# Mutating an antibody Fv against a rhodanese-like protein

The target was thiosulfate sulfurtransferase/rhodanese-like domain-containing protein 1, isoform X1, from Galeopterus variegatus. Its binding site consisted mostly of loops, including a proline-rich segment and an acidic stretch, with some helical surface.

Target sequence: MAAVPPVPLPLKALVPPPSAPTVSLPELRSLLASGRARLFDVRSREEAAAGTIPGALNIPVSELESALQMEPAAFKALYSAEKPEPEDENLVFFCQMGKRGFQATQLAQGLGYTGARNYTGAYREWFEKEG

Starting Fv: VH: QVQLQQSDAELVKPGASVKISCKASGYTFTRYLMHWVKQKPEQGLEWIGYIRPSYGKAKYNEKFKGKATLTADKSSSTAYMQLNSLTSEDSAVYFCKMQNVVYWGQGTTLTVSS VL: DIVMTQSQKFMSTSLGNRVSVTCKASQNVFDNFAWFQQKPGQSPKTLIYSISNRASGVPDRFTGSGSGTDFTLTINNVQSEDLAEYFCQQHKGARLTFGGGTKLEIK

Predicted structure:
């Protein structure tokens, strides 16, 4: 049997990965104070239950792709909150140390949520400075 | 291979309606927004609106509310734009466009005869 | 709406030269910014996304730079196939606006 030729690379690279824009703690404070940001805790349910940023909606990063693609009524039923819209600004994702927040921001940007931003300081910074 | 195949050029009379199609292949149709864009030589590119194909919600540039209606058929992976009450100002090339950055359809030329 | 301005409608250059196409946004669009090439009779083609990232298949002689409100597309070593119109686009809030275009002529 002759060697199997290499399979062509899949076409996944045709949709370039979006960047993951960030937000600092001072800017986040300003946005929250003015009611202009929505926070998403993308840690596990267990981590969020142990403490989260006040007002944050917990959507584990493993569920985020499905959550942002479901019908708004289904989202509201599952998460008890209004589904974000692609035109919404300042959709802020955070996790414990920053990695999952980066992943979440990139994912949301790729689904058309151009207002998605990563709070890189994450829950660790918030707890140390605000908690 | 990602492809957005638009319906053929249309020649129509003033006052008529037209429905332009955009058939998507090579990617998950329901994952991405589908935008529609108008191009005229003198006026450049104008955004008409987008549709979320997974559940059919559309948003419009205010300039095109009442003029354009966006729909999507998930089963055929096809987005549609209907233009109503056509005038010569609607003569243009119309593009469907996959979300904000990547793929454009080949364009559909609409000519509204005076 | 966010206005995108390309101040040069036409540019003329020779093969091998370096040219820069500029685009200015009326407000901060962050990295919700892209450059498109449109050759005569064709649909637009994505060159650069997120200010500086080349789309798949785009030669490395195309580079994007800038931030926030001021953006530049640089074409190094201009080739005959670069005869086209170049547009900028912003997509903040999933709402698109476009620059008026810059036509590159090759002598």
């Amino acid at each position: 049997m002759a060697a199997v030729p290499p399979v062509p690379l899949p076409l996944k690279a045709l949709v370039p990965p979006p960047s993951a824009p960030t937000v600092s703690l001072p800017e986040l404070r300003s946005l929250l104070a003015s009611g202009r940001a929505r926070l998403f805790d993308v840690r596990s349910r267990e981590e969020a239950a142990a403490g989260t940023i006040p007002g944050a909606l917990n959507i584990p990063v493993s569920e985020l792709e499905s959550a942002l693609q479901m019908e708004p009524a289904a989202f509201k039923a599952l998460y008890s909150a209004e589904k974000p819209e692609p035109e919404d600004e300042n959709l802020v994702f955070f996790c414990q140390m920053g990695k999952r927040g980066f992943q979440a921001t990139q994912l949301a940007q790729g689904l058309g949520y151009t207002g998605a931003r990563n709070y890189t300081g994450a829950y660790r910074e918030w707890f140390e400075k605000e908690g | 291979q990602v492809q957005l195949q638009q319906s053929d050029a249309e020649l129509v009379k003033p006052g008529a309606s037209v429905k332009i199609s955009c058939k998507a292949s090579g990617y998950t149709f329901t994952r991405y927004l589908m935008h529609w864009v108008k191009q005229k030589p003198e006026q450049g590119l104008e955004w008409i609106g987008y549709i979320r194909p997974s559940y059919g919600k559309a948003k419009y540039n205010e300039k095109f509310k009442g003029k354009a209606t966006l729909t999507a058929d998930k089963s055929s992976s096809t987005a549609y734009m209907q233009l109503n009450s056509l005038t010569s100002e609607d003569s243009a090339v119309y593009f469907c466009k996959m979300q904000n950055v990547v793929y454009w359809g080949q364009g559909t030329t609409l000519t509204v005869s005076s | 709406d966010i206005v995108m301005t390309q101040s040069q409608k036409f540019m003329s250059t020779s093969l091998g030269n370096r040219v820069s196409v500029t685009c200015k946004a009326s407000q901060n669009v962050f990295d919700n910014f892209a450059w498109f090439q449109q050759k005569p009779g064709q649909s637009p083609k994505t060159l650069i996304y997120s200010i500086s990232n080349r789309a798949s298949g785009v030669p490395d002689r195309f580079t994007g730079s800038g931030s926030g409100t001021d953006f530049t597309l640089t074409i190094n070593n201009v080739q005959s196939e670069d005869l086209a119109e170049y547009f900028c686009q912003q997509h903040k809030g999933a709402r698109l606006t476009f620059g008026g275009g810059t036509k590159l002529e090759i002598k």

Binder residues carry H: or L: for the heavy or light chain, and target residues have no prefix. Numbering runs sequentially along each chain and follows no antibody scheme. All structures and mutation effects were computed predictions, not measurements. Each mutant was made from the best design so far, called the working design, and compared with it.

## The heavy-chain loops and the CDR-L1 edge

The first mutant combined H:R31G and L:F30S. H:R31 had formed a salt bridge with E65 and rested against L111, while L:F30 had only grazed R117. Grafting the pair onto the starting design was predicted to loosen its grip greatly, so neither was kept. No reliable bound arrangement emerged. Glycine can supply neither a charge nor a packing side chain, which may explain the loss, although L:F30S could have contributed.

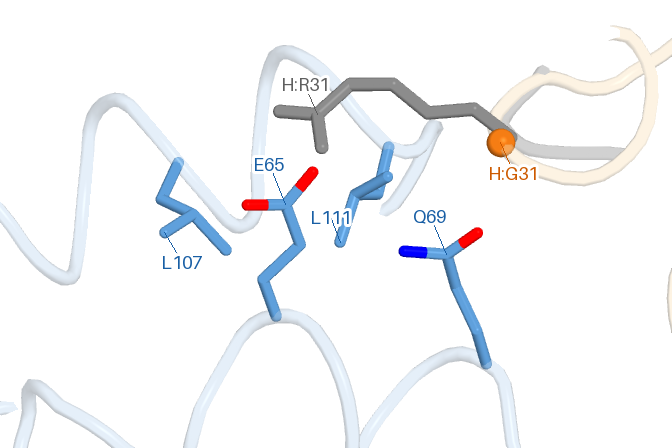
H:R31G is shown with the old side chain in gray, the new residue in orange, and target residues E65, Q69, L107 and L111 in blue. Only one of the repeated predictions is pictured each time, with dashes for its possible hydrogen bonds; the description keeps to bonds found in a majority of the models.

Next came H:Y55W with H:Q99S. H:Y55 had lain against M70, E71 and P72 and hydrogen-bonded to K83, while H:Q99 had bonded to the G110 backbone and touched G112. This form performed far worse than the working design in the prediction, and its placement was uncertain. Tryptophan is bulkier than tyrosine and lacks its hydroxyl, and serine may have been too short to reach G110.

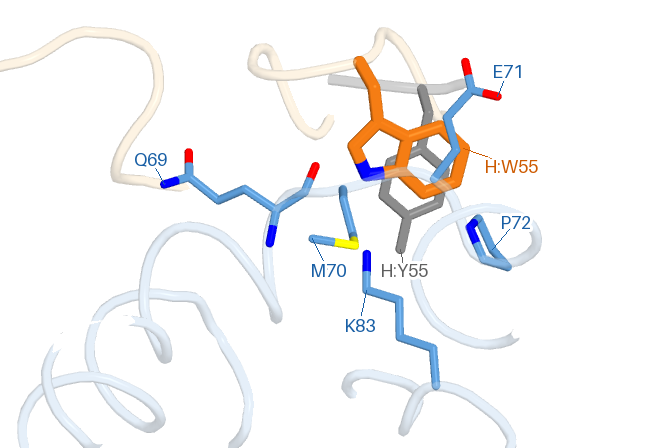
H:Y55W is shown beside target residues M70, E71, P72 and K83.

H:Y55H changed the same tyrosine, this time alongside L:G93V, at a glycine whose backbone had hydrogen-bonded to T114. Introducing both was expected to lower binding sharply. The complex could not be modelled with confidence. Histidine's smaller ring may not have spanned from P72 to K83, or branched valine may have strained CDR-L3.

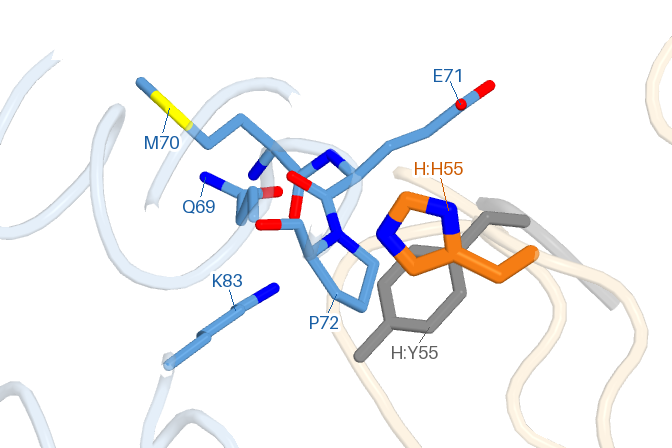
H:Y55H is overlaid on the earlier design's pose, near target residues M70, E71, P72 and K83.

H:L33S and H:Y55A replaced the leucine lying against P86 and the tyrosine covering M70 to P72. Computed scoring placed the mutant far below the working design, which remained the starting Fv. No dependable pose was found, plausibly because two packing side chains had been cut back at once.

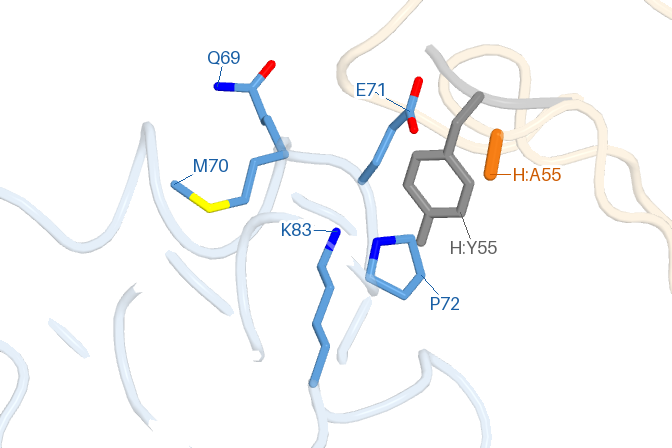
H:Y55A is overlaid on the earlier design's pose, near target residues Q69 to P72 and K83.

## CDR-L3 and its neighbours along the acidic loop

L:K92N and L:G93D altered adjacent CDR-L3 residues. L:K92 had only brushed E89 and T114, and L:G93 had made its backbone bond to T114. Given these mutations, predicted binding rose, and the mutant became the working design.

L:N92 hydrogen-bonded to E89 and R117, and its backbone bonded to R117 and to the G115 backbone. L:D93 kept the T114 bond and lay against E87 and E89, despite the like charge of E89. Elsewhere, L:F30 met P21, L:N32 bonded to S19, and L:A94 paired backbone to backbone with P86. The new hydrogen bonds probably outweighed any repulsion, but neither mutation was tested alone.

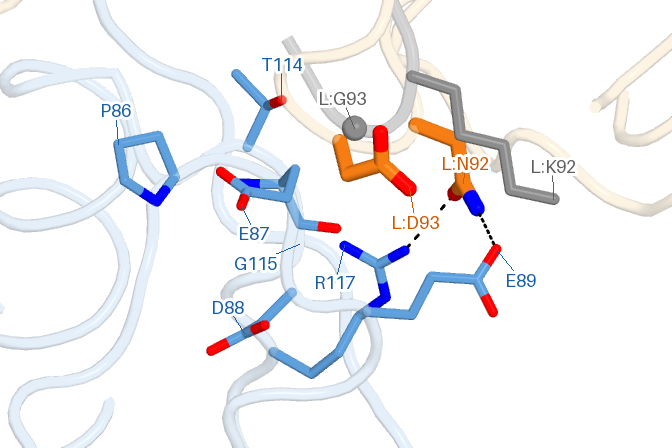
L:K92N and L:G93D are shown with target residues E87, E89, T114, G115 and R117.

The following mutant carried H:Q99I, at the glutamine bonded to G110, and L:N92M, at the asparagine linking E89, G115 and R117. Grafting them onto the working design loosened its modelled grip severely, and no trustworthy complex resulted. Both replace an amide with a nonpolar group, so lost side-chain hydrogen bonds were a likely cause.

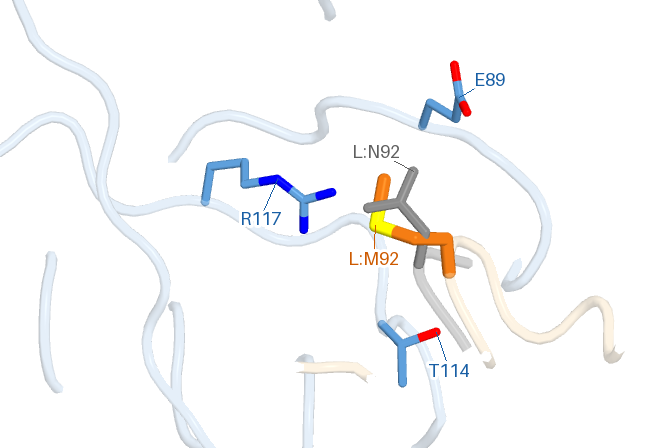
L:N92M is overlaid on the earlier design's pose, beside target residues E89, T114 and R117.

L:F30V and L:R95S changed a ring that had touched P21 and R117 and an arginine that had leaned on E87. Against the target, this form was predicted to perform far worse than the working design. Its contacts could not be assigned reliably. Valine may have covered too little of the proline, and serine removed a positive charge beside the acidic loop.

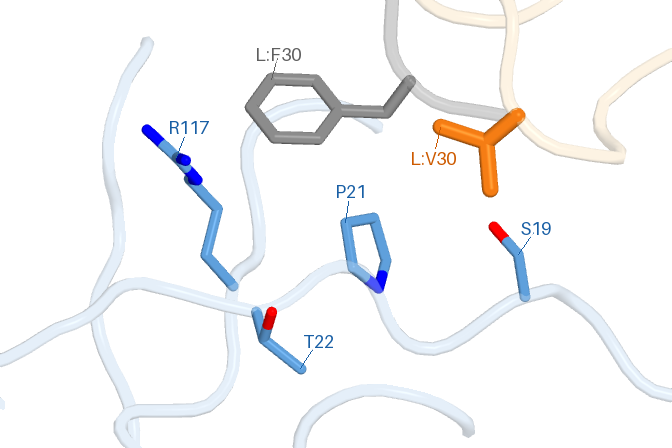
L:F30V is shown with target residues S19, P21, T22 and R117.

L:N32F was paired with L:D93P. L:N32 had hydrogen-bonded to S19 and the T114 backbone, while L:D93 had touched E87 and E89 and bonded to T114 through its own backbone. Introducing the pair lowered predicted binding, and it was set aside.

L:F32 packed against P21, Q109 and T114, and L:P93 stayed against E87 and E89, but the hydrogen bonds at both positions disappeared. So did the L:N92 backbone bond to R117, along with the contacts of H:L33 with G112 and H:V101 with P16. The added packing apparently did not repay these losses.

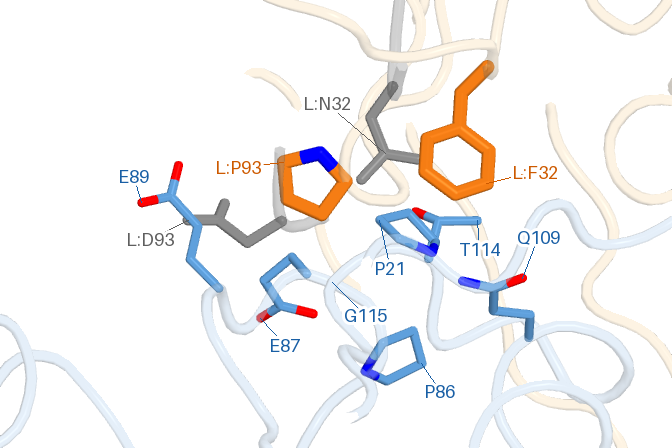
L:N32F and L:D93P are shown with target residues P21, E87, E89, Q109 and T114.

## CDR-H3 and the light-chain loops

H:Y103F came with L:D93A. H:Y103 had touched L14 and hydrogen-bonded to its backbone, and L:D93 had held its negative charge close to E89. Computed scoring placed this mutant above the working design, and both mutations were carried forward.

H:F103 gave up the hydrogen bond but contacted both L14 and V15. L:A93 preserved the E87 and E89 packing and the T114 bond without the like charge. H:Y27 gained contact with L11 and H:Y50 packed against E87, while H:V101 left P16, L:N32 lost its S19 bond and L:R95 eased away from E87. Relief of repulsion, better nonpolar packing or both could account for the gain.

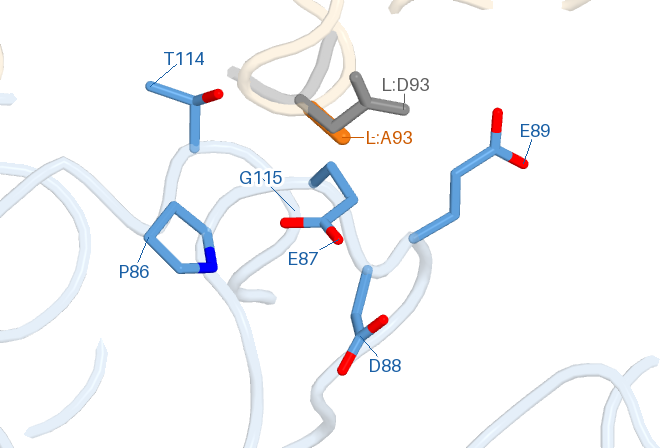
L:D93A is shown with target residues P86 to E89, T114 and G115.

L:F30N and L:N92H replaced the ring now spanning P21, V23 and R117 and the asparagine bonded to G115 and R117. With these mutations, predicted binding dropped steeply. L:N30 made no stable contact, and L:H92 offered only a backbone bond to T114. L:H91 lost its own T114 bond and L:A93 left E87 and E89, although H:S54 gained a bond to the Q69 backbone. The light-chain loops seemed to have slipped from their fit.

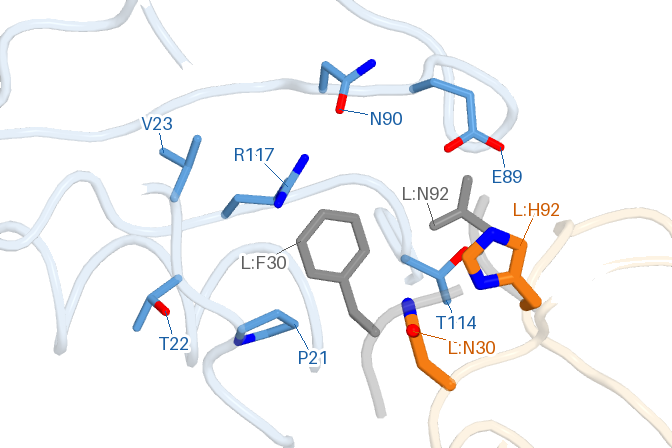
L:F30N and L:N92H are shown with target residues P21, V23, E89, T114 and R117.

L:A93E and L:R95T changed the alanine against E87 and E89 and an arginine that by then scarcely reached E87. Grafting them onto the working design was predicted to weaken its grip greatly. L:E93 put a negative charge near E89 and, unlike the earlier aspartate, kept neither the packing nor the T114 bond. L:T95 had no consistent partner. A few contacts formed elsewhere, but H:L33, H:Y50 and L:F30 each lost some packing. Since aspartate had been tolerated, glutamate's extra length may have mattered along with its charge.

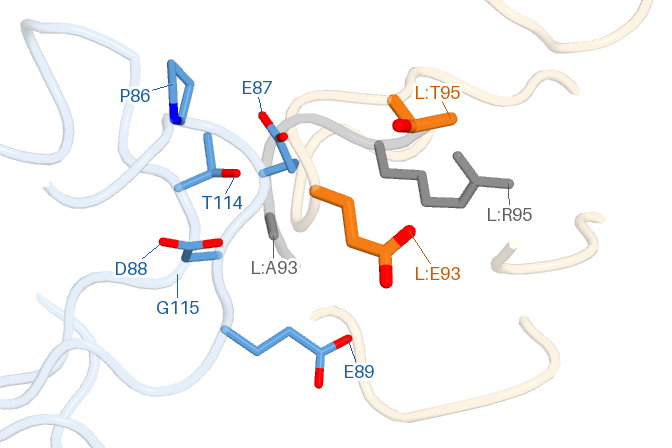
L:A93E and L:R95T are shown with target residues P86 to E89 and T114.

H:Q99G was combined with L:N32S. H:Q99 had bonded to the G110 backbone, whereas L:N32 had only skimmed S19, P21, Q109, T114 and R117. In the prediction, this form performed worse than the working design. H:G99 held no lasting contact, and L:S32 only grazed T114. H:R52 came near the similarly charged K83, and L:F30 lost V23. The missing G110 bond was a plausible contributor, consistent with the other mutants at H:Q99.

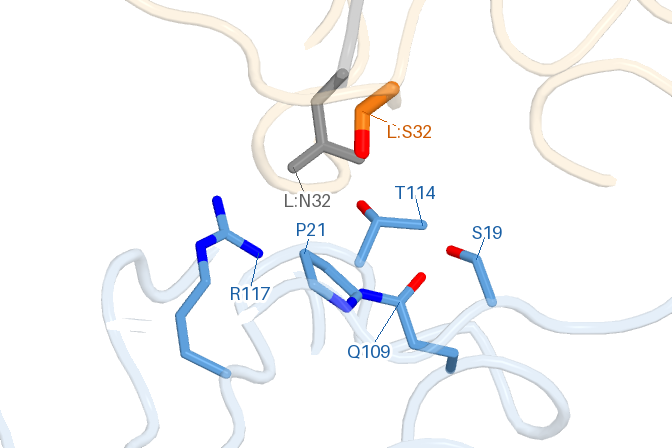
L:N32S is shown with target residues S19, P21, Q109, T114 and R117.

L:F30P and L:A93P put prolines in place of the ring on P21, V23 and R117 and the alanine bonded to T114. Introducing them was expected to lower binding by a wide margin. L:P30 did not engage the target steadily. L:P93 touched E87, E89 and T114 but made no hydrogen bond, perhaps because proline lacks a backbone NH. L:N92 also lost its backbone bonds to G115 and R117, and new heavy-chain contacts with Q69 apparently did not compensate.

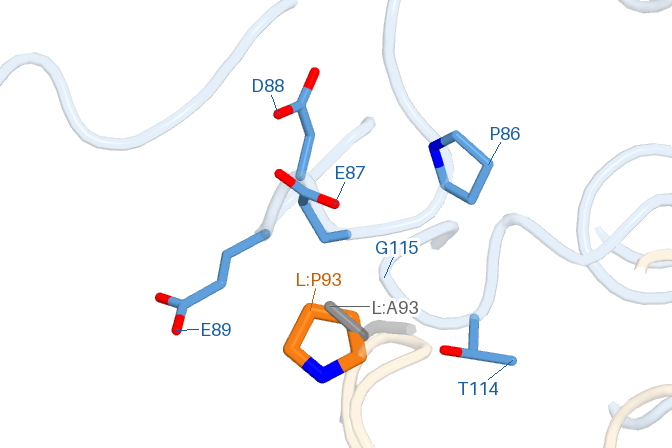
L:A93P is shown with target residues E87, E89, T114 and G115.

## The heavy-chain flank and the S19 contact

H:L33R and H:Y55L replaced the leucine on P86 and G112 and the tyrosine that had covered M70 to P72 and bonded to K83. Computed scoring put the mutant far below the working design, with no credible pose. Arginine may have forced bulk and charge into a nonpolar contact, and leucine offered neither ring nor hydroxyl.

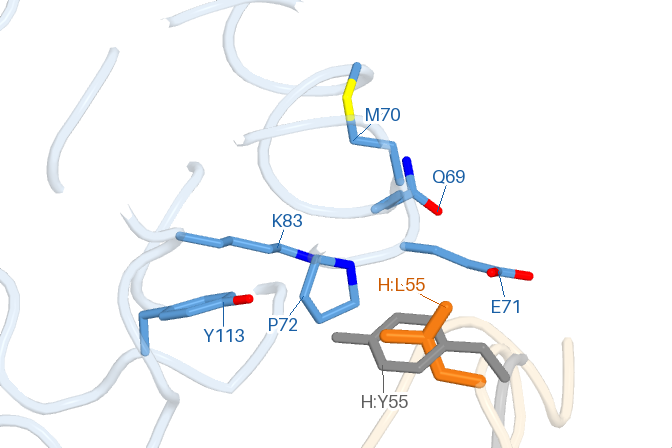
H:Y55L is overlaid on the earlier design's pose, near target residues M70, E71, P72, K83 and Y113.

L:D31N and L:A93G altered the aspartate hydrogen-bonded to S19 and the alanine resting on E87 and E89. Given both, modelled binding dropped markedly. L:N31 only brushed S19, and L:G93 kept the T114 bond but not the packing. L:N92 lost its G115 bond, L:F30 left V23 and H:Y50 no longer packed against E87, while L:N32 gained contact with T114. The alanine methyl may have helped seat CDR-L3, though its effect could not be separated from that of L:D31N.

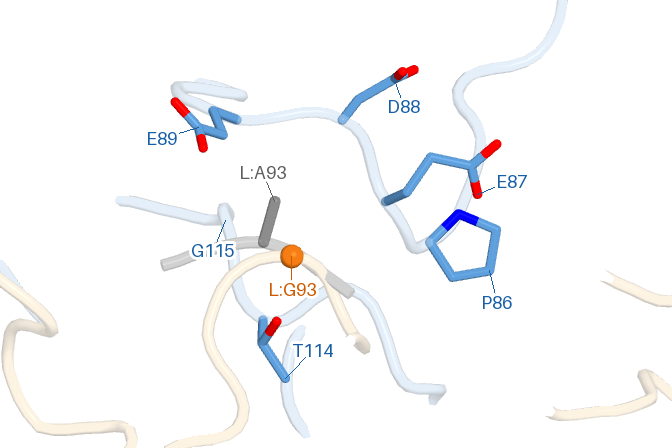
L:A93G is shown with target residues E87, E89, T114 and G115.

L:D31N, at the S19 partner, was then paired with H:Y27F, at a tyrosine that had touched L11. Grafting these onto the working design greatly loosened its predicted grip. H:F27 still met L11, while L:N31 only skimmed S19 and P21. L:N32 picked up a bond to S19, and H:Y50 lost its packing against E87. Both L:D31N mutants suggested a preference for aspartate, the stronger hydrogen-bond acceptor, but these modest contact changes did not explain so large a drop.

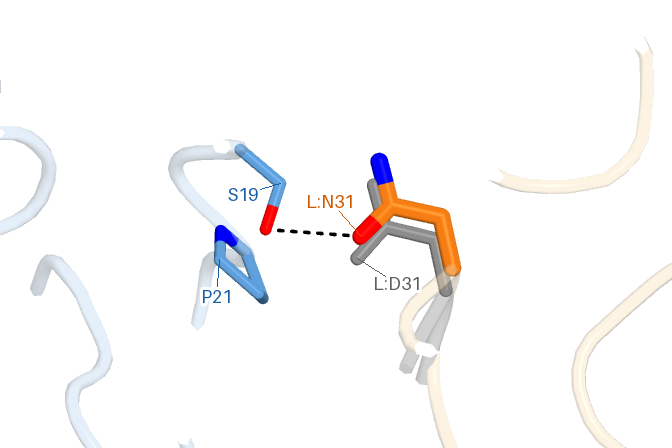
L:D31N is shown with target residues S19 and P21.

## The whole interface

The best design carried H:Y103F, L:K92N and L:G93A, the last reached by way of aspartate. It was predicted to bind far better than the starting Fv, and its interface was modelled with confidence.

Final Fv: VH: QVQLQQSDAELVKPGASVKISCKASGYTFTRYLMHWVKQKPEQGLEWIGYIRPSYGKAKYNEKFKGKATLTADKSSSTAYMQLNSLTSEDSAVYFCKMQNVVFWGQGTTLTVSS VL: DIVMTQSQKFMSTSLGNRVSVTCKASQNVFDNFAWFQQKPGQSPKTLIYSISNRASGVPDRFTGSGSGTDFTLTINNVQSEDLAEYFCQQHNAARLTFGGGTKLEIK

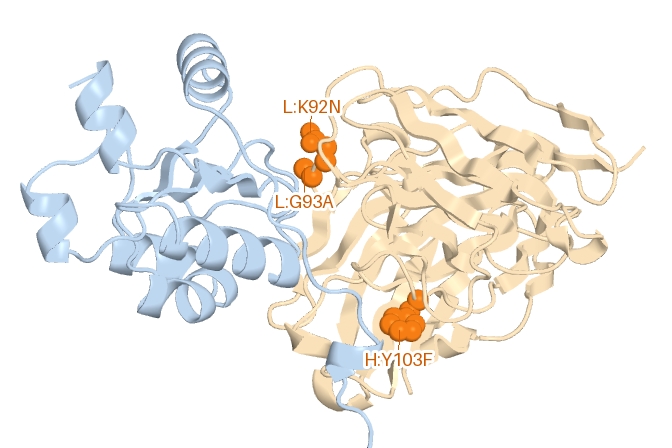
The final complex is shown with the target in pale blue, the binder in pale orange, and side chains that differ from the start as orange spheres.

Because mutations always came in pairs, the preferences at single positions remained inferences. In CDR-L3, the predictions favored backbone hydrogen bonds from L:H91 through L:A94 to P86, T114, G115 and R117. These were best supported by the amide of L:N92 and the small, neutral L:A93 beside the acidic loop. In CDR-L1, they favored an aromatic L:F30 across P21, V23 and R117, and the L:D31 carboxylate at S19.

On the heavy chain, they favored the ring and hydroxyl of H:Y55, nonpolar H:L33 on P86, the H:Q99 amide at G110, and positive H:R31 opposite E65. Phenylalanine served well at H:103, against L14 and V15. H:K57 and H:K59 formed salt bridges with E85 and E87 but were never varied.

The predictions disfavored mutants that trimmed the packing side chains at H:33, H:55 or L:30, replaced the polar groups of H:Q99, L:D31 or L:N92, or put proline, valine or glutamate at L:93.